The target was an excisionase-family DNA binding domain-containing protein from Pseudonocardiaceae, or possibly one domain of it: MADKTPPAYLPVSEAAAHLSVSEVTIRRAIRAGKLPHIRLGRLVRVAVDDLDAFAAAHRVAGVTRDPQ

The starting binder was an antibody Fv: VH: QVQLVQSGAEVKKPGASVKVSCKASGYTFTDSVMHWVRQAPGQGLEWMGRILIKYGLTKYAPRLQDRVTMTRDTSTSTVYMELSSLRSEDTAVYYCARLGDLSSDEDLYIQYWGQGTTVTVSS VL: DVVMTQSPLSLPVTLGQPASISCKSSQSLVFFGDPNNLNWFQQRPGQSPRRLIYKISNRDSGVPDRFSGSGSGTDFTLKISRVEAEDVGVYYCMQQNFISQTFGQGTRLEIK

Computed backbone of the complex, before any changes:
């Protein structure tokens, strides 16, 4: 039963794995205001839908130069 | 001692489906990501997709996403890859792999591969 | 989709001599100010693949120091300082981004 529905929110480590990036990249995106999140005390959580939207919005197209 | 043991060889007709299993042991199954990679005879490696095992969250190669499904059963520590609408060009060895793509440096150093499962698609 | 292009596709090398394999991506592998993973894999005849290098230049455990990786952006190189008989096989680069992962077409290394 727990296998059938992904949770709405992931901790930073699992968010990083979901996007195949480092945790530093996730935290940088949060700090830059580019990735919505919630805080539960010291814990940070990121919605799966927000991760997918972030990835789609920041995909580097084949004709663009290295972003900063 | 980490082990990834795959199901046995399969022979299928075009249009059928195949479901390959990969049973994991020797580590915490739910804390990992499982990749599937295939290799047609005499050809290079092709990444098919991966699954975040804890939640069943998948990403698939765009060329295959209409035909591939990856699932897991945490009670048996098993990942499944199902490929539908088989064609002769799907004849390949299919590997499951834990490639250590988590953020931890230790996971990046540690890789494990299944023994491979030969799938032959012929009429 | 990110295309990874390797050259050469066939690399005959004299035993003991250096070898160099190029891998180019169709787009930058840097994502949001952090380098994306570019990995190198080796497949010896009759064996499963094995990762040699992760994050461009880091050797996996047990990989001899004669293997090195370098590069940035779209251009990457795997070097073997002195080729040994056990190095025969096919070498693949692989990019890892948040959408998909793709291998290069492979470079077959042979002793001539």
């Amino acid at each position: 039963m727990a296998d059938k529905t992904p949770p709405a929110y992931l901790p930073v480590s699992e968010a990083a794995a979901h996007l195949s990036v480092s945790e530093v990249t996730i935290r940088r995106a949060i700090r830059a205001g580019k990735l919505p999140h919630i805080r539960l005390g010291r814990l940070v959580r990121v919605a799966v839908d927000d991760l997918d939207a972030f990835a789609a919005a920041h995909r580097v197209a084949g004709v663009t130069r290295d972003p900063q | 001692q980490v082990q990834l043991v795959q199901s046995g060889a399969e022979v299928k007709k075009p249009g059928a489906s195949v479901k390959v299993s990969c049973k994991a042991s020797g580590y915490t199954f739910t804390d990992s990501v499982m990749h599937w990679v295939r290799q047609a005879p005499g050809q290079g490696l092709e990444w098919m997709g991966r699954i975040l095992i804890k939640y069943g969250l998948t990403k698939y190669a765009p060329r295959l996403q209409d035909r591939v499904t990856m699932t897991r059963d945490t009670s048996t520590s098993t990942v499944y890859m199902e490929l539908s609408s088989l064609r002769s060009e799907d004849t390949a060895v299919y590997y499951c792999a834990r490639l250590g793509d988590l953020s931890s440096d230790e996971d990046l150093y540690i890789q494990y591969w299944g023994q491979g499962t030969t799938v032959t698609v012929s009429s | 989709d990110v295309v990874m292009t390797q050259s050469p596709l066939s690399l005959p090398v004299t035993l003991g001599q250096p070898a160099s394999i190029s891998c180019k991506s169709s787009q930058s592998l840097v994502f949001f100010g952090d380098p994306n993973n570019l990995n190198w894999f080796q497949q010896r005849p009759g064996q499963s693949p094995r990762r040699l290098i992760y994050k461009i230049s880091n050797r996996d455990s047990g990989v001899p120091d004669r293997f090195s990786g370098s590069g940035s952006g779209t251009d990457f190189t795997l070097k073997i300082s002195r080729v040994e008989a056990e190095d025969v096989g096919v070498y693949y680069c692989m990019q890892q981004n948040f959408i998909s992962q793709t291998f290069g077409q492979g470079t077959r290394l042979e002793i001539k």

The site comprised helical surface, including Glu14 to Leu19, Thr25 to Ala32 and Asp52 to His58, together with neighbouring loops. Numbering is sequential along each chain; binder residues are marked heavy or light, and the rest are the target's. All structures and outcomes were computed, not measured in experiments.

The first variant carried light D34T in CDR-L1. The starting design had no reliable pose, so the aspartate's partners were unknown. Given this edit, the binder was predicted to bind worse. Threonine removed a negative charge, but this variant could not be placed reliably either, leaving no contacts to explain the loss.

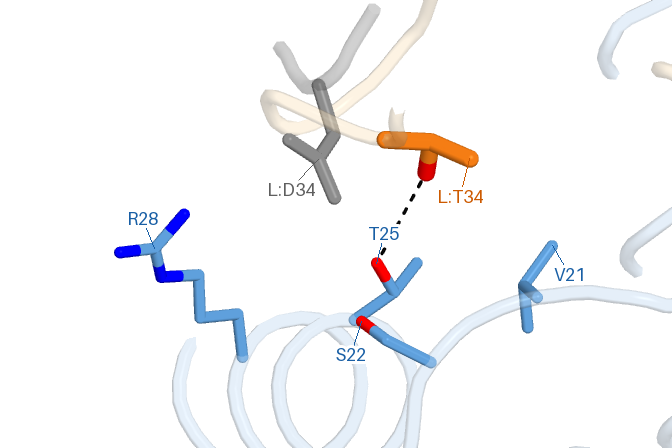
Light D34T is shown with target Val21, Ser22, Thr25 and Arg28, the old side chain in gray, the new in orange and the target residues in blue. Here and below, any dashes link polar atoms that lie close in one sampled model; only those that persist from model to model count as bonds in the text.

Light D34S replaced the same aspartate with serine. After this edit, the binder was predicted to bind more loosely than the parent. The pose remained uncertain, though the two results suggested that a hydroxyl could not replace the carboxylate.

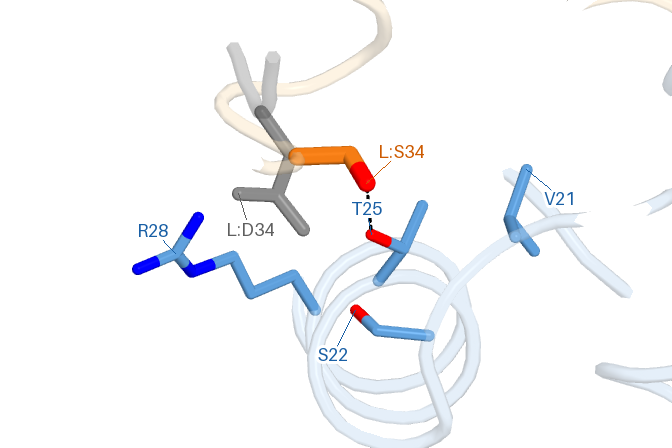
Light D34S is shown with target Val21, Ser22, Thr25 and Arg28.

Light F98P changed a CDR-L3 phenylalanine whose contacts were likewise unknown. It was a predicted improvement for binding and was carried forward. The complex now had a credible pose, with the proline against Leu19 and Ala55. Its compact ring may have fitted better or steadied the loop.

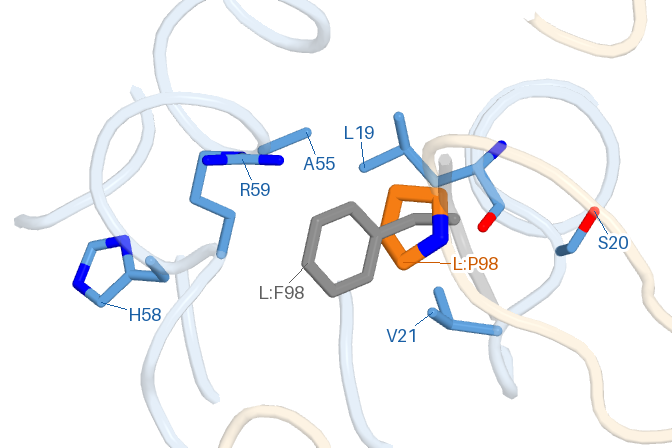
Light F98P is shown with target Leu19, Ala55 and His58.

Heavy S104D altered a CDR-H3 serine that only grazed Glu23. Swapped into the parent, it boosted modelled binding and was kept. The aspartate lay near the like charge of Glu23, which hardly explained a gain. However, the pose shifted: heavy Tyr55 met Pro11, heavy Lys59 hydrogen-bonded to the His18 backbone, and light Ser26 formed a backbone hydrogen bond with Val63, which lost its contact with light Ser28. The benefit may have come from this rearrangement.

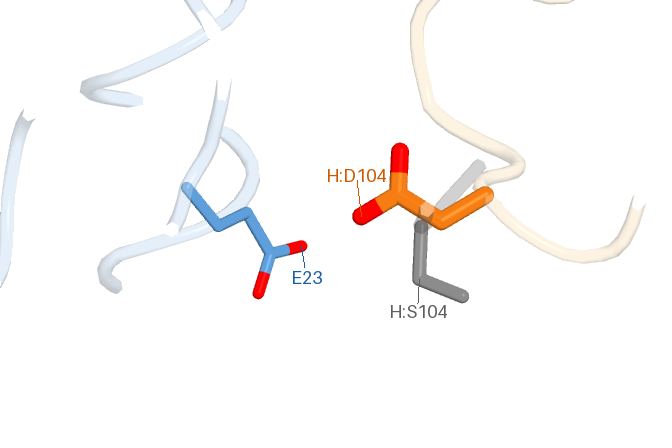
Heavy S104D is shown with target Glu23.

Light D34Q replaced an aspartate that now lay against Val21 and Thr25 and hydrogen-bonded to Thr25 and to Ser22's side chain and backbone. With glutamine, the binder was expected to bind worse. The longer side chain touched Thr25 and Arg28 but made none of those bonds, and the backbone bonds from light Phe32 to Arg28 and light Ser26 to Val63 disappeared. A short carboxylate probably suited this polar patch better.

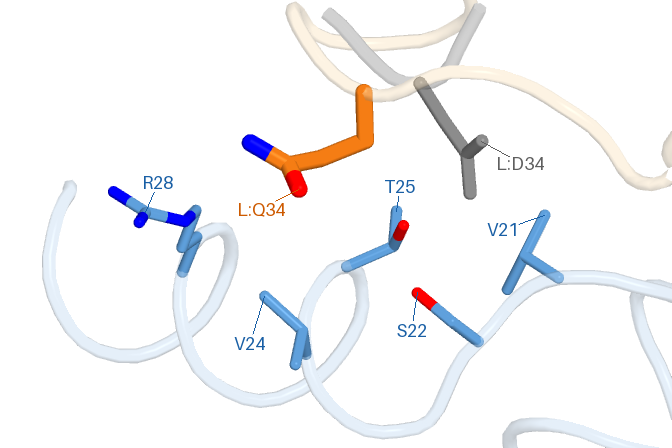
Light D34Q is shown with target Ser22, Thr25 and Arg28.

Light D34V put valine in place of the same hydrogen-bonding aspartate. Afterwards, the binder was predicted to bind far more loosely. Valine touched only Thr25, the pose moved, and the bonds from heavy Lys59 and light Ser26 were lost. All four replacements had removed the charge, but valine also lacked any polar group, a plausible reason for the larger penalty.

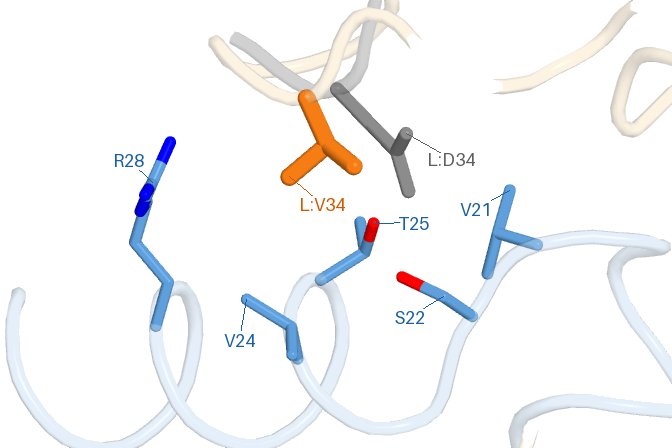
Light D34V is shown with target Val21, Ser22 and Thr25.

Heavy L102N changed a CDR-H3 leucine that rested on Glu14. The edit was a computed setback for binding. Asparagine touched Ala17 instead, and heavy Lys59 lost its bond to His18; new heavy-chain contacts with Asp3, Pro6 and Pro7 did not compensate. The position seemed to prefer a larger, nonpolar surface.

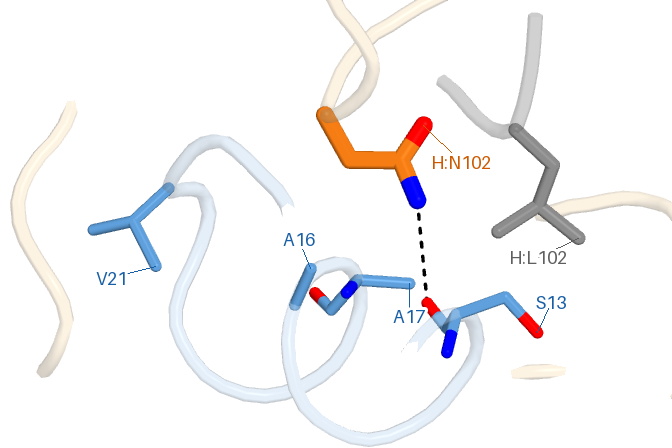
Heavy L102N is shown with target Ser13, Ala16 and Ala17, the old binder laid onto the new pose.

Light P98A removed the proline lying against Leu19 and Ala55. In the parent, this change impaired predicted binding. Alanine kept only Leu19, while light Ser26 and light Gln27 lost contacts with Val63 and Gly62, respectively. Since proline outranked both phenylalanine and alanine, its ring shape or backbone restraint probably mattered beyond simply being small.

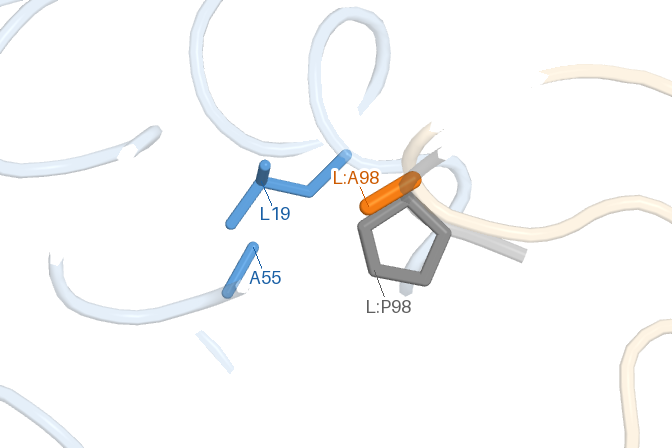
Light P98A is shown with target Leu19 and Ala55.

Light N36L replaced a CDR-L1 asparagine with no consistent target contact. Given leucine, the binder was predicted to bind better, and this variant became the parent. Leucine only brushed Ser20 and Val21, so the effect was probably indirect. Light Asp34 traded its Ser22 hydrogen bonds for a salt bridge with Arg28, heavy Lys59 settled against His18, and heavy Asp104 no longer sat close to Glu23.

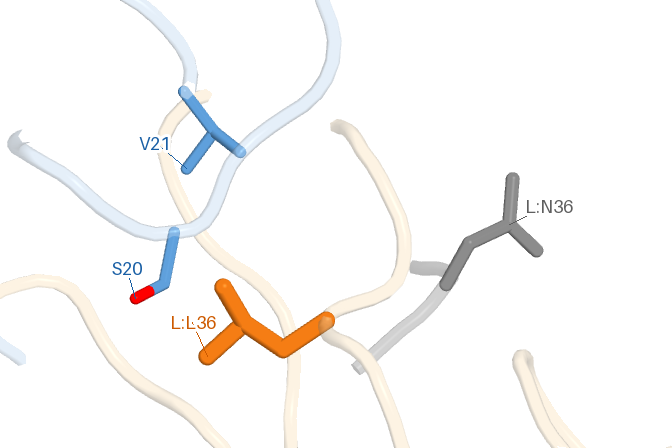
Light N36L is shown with target Ser20 and Val21.

Light F31I changed a CDR-L1 phenylalanine nestled among Val21, Thr25, Phe54, Ala55 and His58. After the edit, modelled binding was far looser. Isoleucine reached only Val21, and contacts gained by light Asp34 and light Pro98 did not make up the difference. The broad aromatic ring apparently bridged two helices in a way the shorter, branched side chain could not.

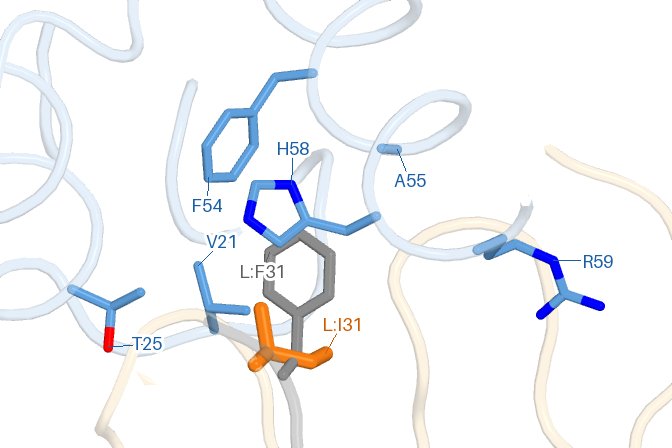
Light F31I is shown with target Val21, Thr25, Phe54, Ala55 and His58.

Heavy R50E reversed the charge of a CDR-H2 arginine that hydrogen-bonded to the His18 backbone. This was a large predicted setback. Glutamate scarcely reached Ala17 and His18, and light Gln101 lost its bond to Ser20. Arginine can donate a hydrogen bond to a backbone carbonyl, whereas the shorter, negative glutamate cannot, which likely contributed.

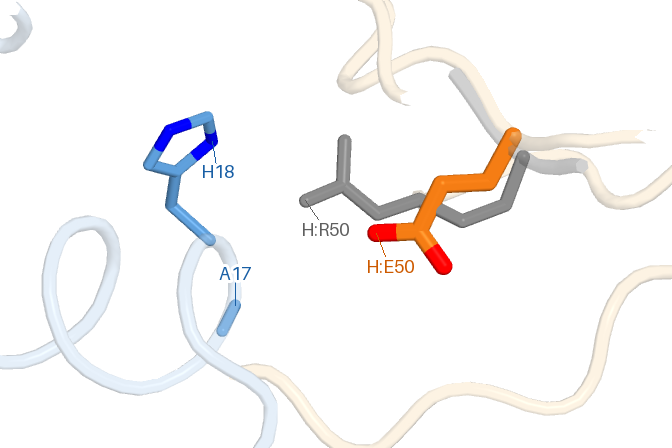
Heavy R50E is shown with target Ala17 and His18.

Light F32L replaced a phenylalanine that contacted Thr25, Arg28, Ala29, Lys34, Phe54 and His58, and whose backbone hydrogen-bonded to Arg28. Swapped into the parent, it severely impaired computed binding. Leucine retained only Phe54 and His58, suggesting that hydrophobicity was not enough without the reach to span both helices.

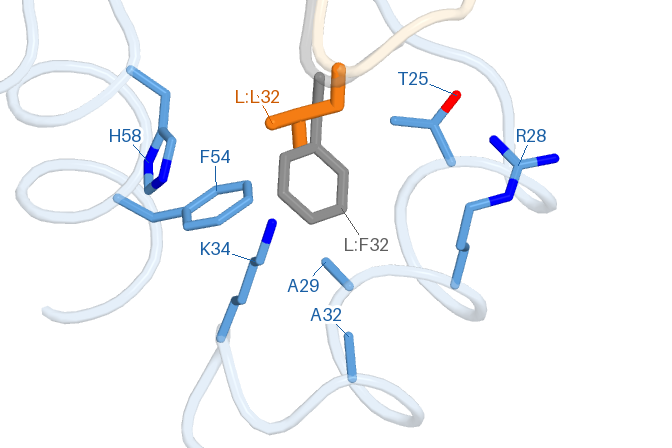
Light F32L is shown with target Thr25, Arg28, Phe54 and His58.

Light F32M put methionine in place of that same bridging ring. With this edit, the binder was expected to bind worse, though the drop was smaller than with leucine. Methionine preserved the backbone bond and all the packing except that on Arg28. Its length probably supplied the reach, but a flexible chain seemed an incomplete substitute for a flat, rigid ring.

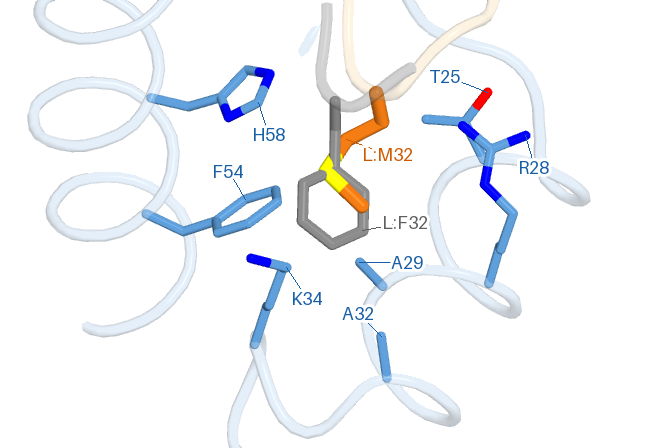
Light F32M is shown with target Arg28, Ala29, Lys34, Phe54 and His58.

Light Q27D altered a CDR-L1 glutamine lying along Ala61 and Gly62. After the edit, the binder was expected to bind about as before, and the parent was retained. Aspartate only skimmed Ala61, so the glutamine's contact with this loop appeared to contribute little.

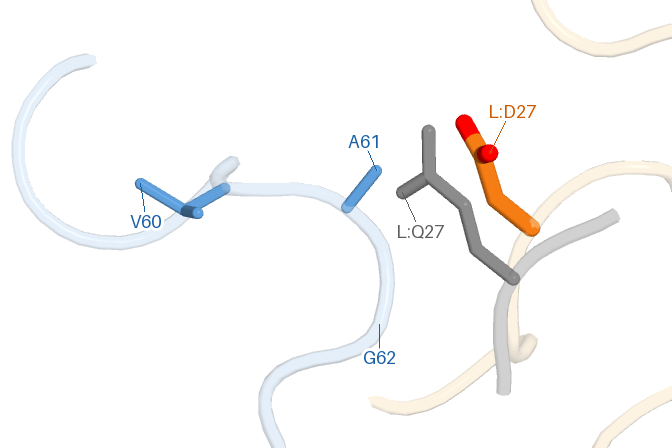
Light Q27D is shown with target Val60, Ala61 and Gly62.

Light Q101N shortened a CDR-L3 glutamine that hydrogen-bonded to Ser20. It was a roughly neutral change for predicted binding and was not kept. Asparagine barely reached Ser20, and heavy Lys59 stopped packing against His18; neither interaction seemed essential.

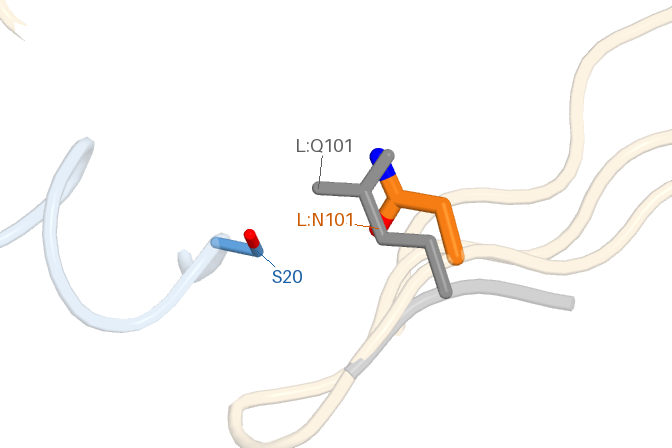
Light Q101N is shown with target Ser20.

Heavy L102F enlarged the leucine that now touched both Glu14 and Ala17. The change did not appreciably alter modelled binding, and the parent stood. Phenylalanine lay on Ala17 and Ser20. Heavy Asp104 gained a salt bridge with Arg27 but pressed against Glu23, and heavy Lys59 lost its packing on His18, so gains and losses may have cancelled. Together with the asparagine result, this suggested that nonpolar bulk mattered more here than exact shape.

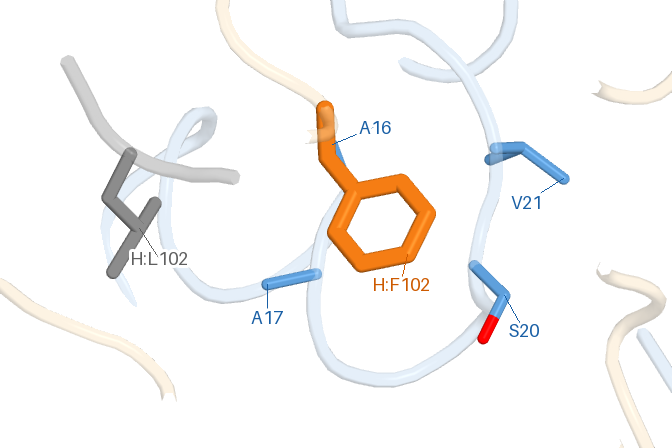
Heavy L102F is shown with target Ala17 and Ser20, the old binder laid onto the new pose.

The best design combined light F98P, heavy S104D and light N36L, had a confidently modelled interface, and was predicted to bind far better than the start: VH: QVQLVQSGAEVKKPGASVKVSCKASGYTFTDSVMHWVRQAPGQGLEWMGRILIKYGLTKYAPRLQDRVTMTRDTSTSTVYMELSSLRSEDTAVYYCARLGDLSDDEDLYIQYWGQGTTVTVSS VL: DVVMTQSPLSLPVTLGQPASISCKSSQSLVFFGDPLNLNWFQQRPGQSPRRLIYKISNRDSGVPDRFSGSGSGTDFTLKISRVEAEDVGVYYCMQQNPISQTFGQGTRLEIK

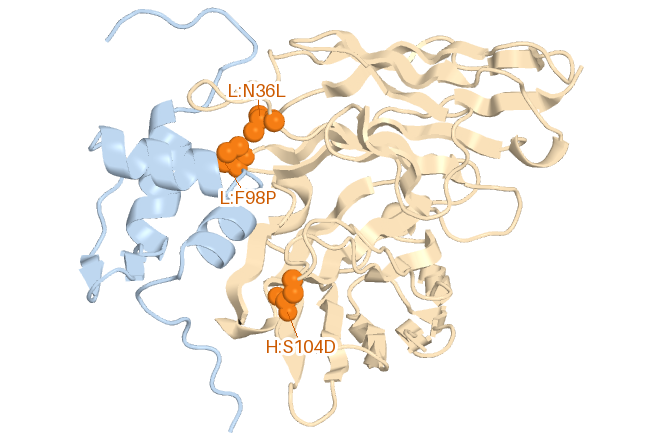
The whole final complex is shown with the target pale blue, the binder pale orange and the side chains that differ from the start as orange spheres.

Against this target, the predictions favored aromatic rings at light 31 and 32, spanning the helices that bear Thr25 and Phe54. Beside them they favored aspartate at light 34, facing Thr25 and Arg28, and on the heavy chain a long hydrogen-bond donor, heavy Arg50, reaching the His18 backbone. Proline was preferred at light 98 against Leu19, and a sizeable hydrophobic residue at heavy 102 against Ala17. Light Leu36 and heavy Asp104 also helped, apparently indirectly. Heavy Leu52, heavy Tyr55 and heavy Leu57 added packing, and heavy Lys59 formed a salt bridge with Asp52, though none of these four was varied.

Light 27 and 101 tolerated the shorter polar residues tried. The predictions argued against aliphatic replacements for the two phenylalanines, neutral residues at light 34 (especially valine), an acid at heavy 50, a small polar residue at heavy 102, and giving up the proline at light 98.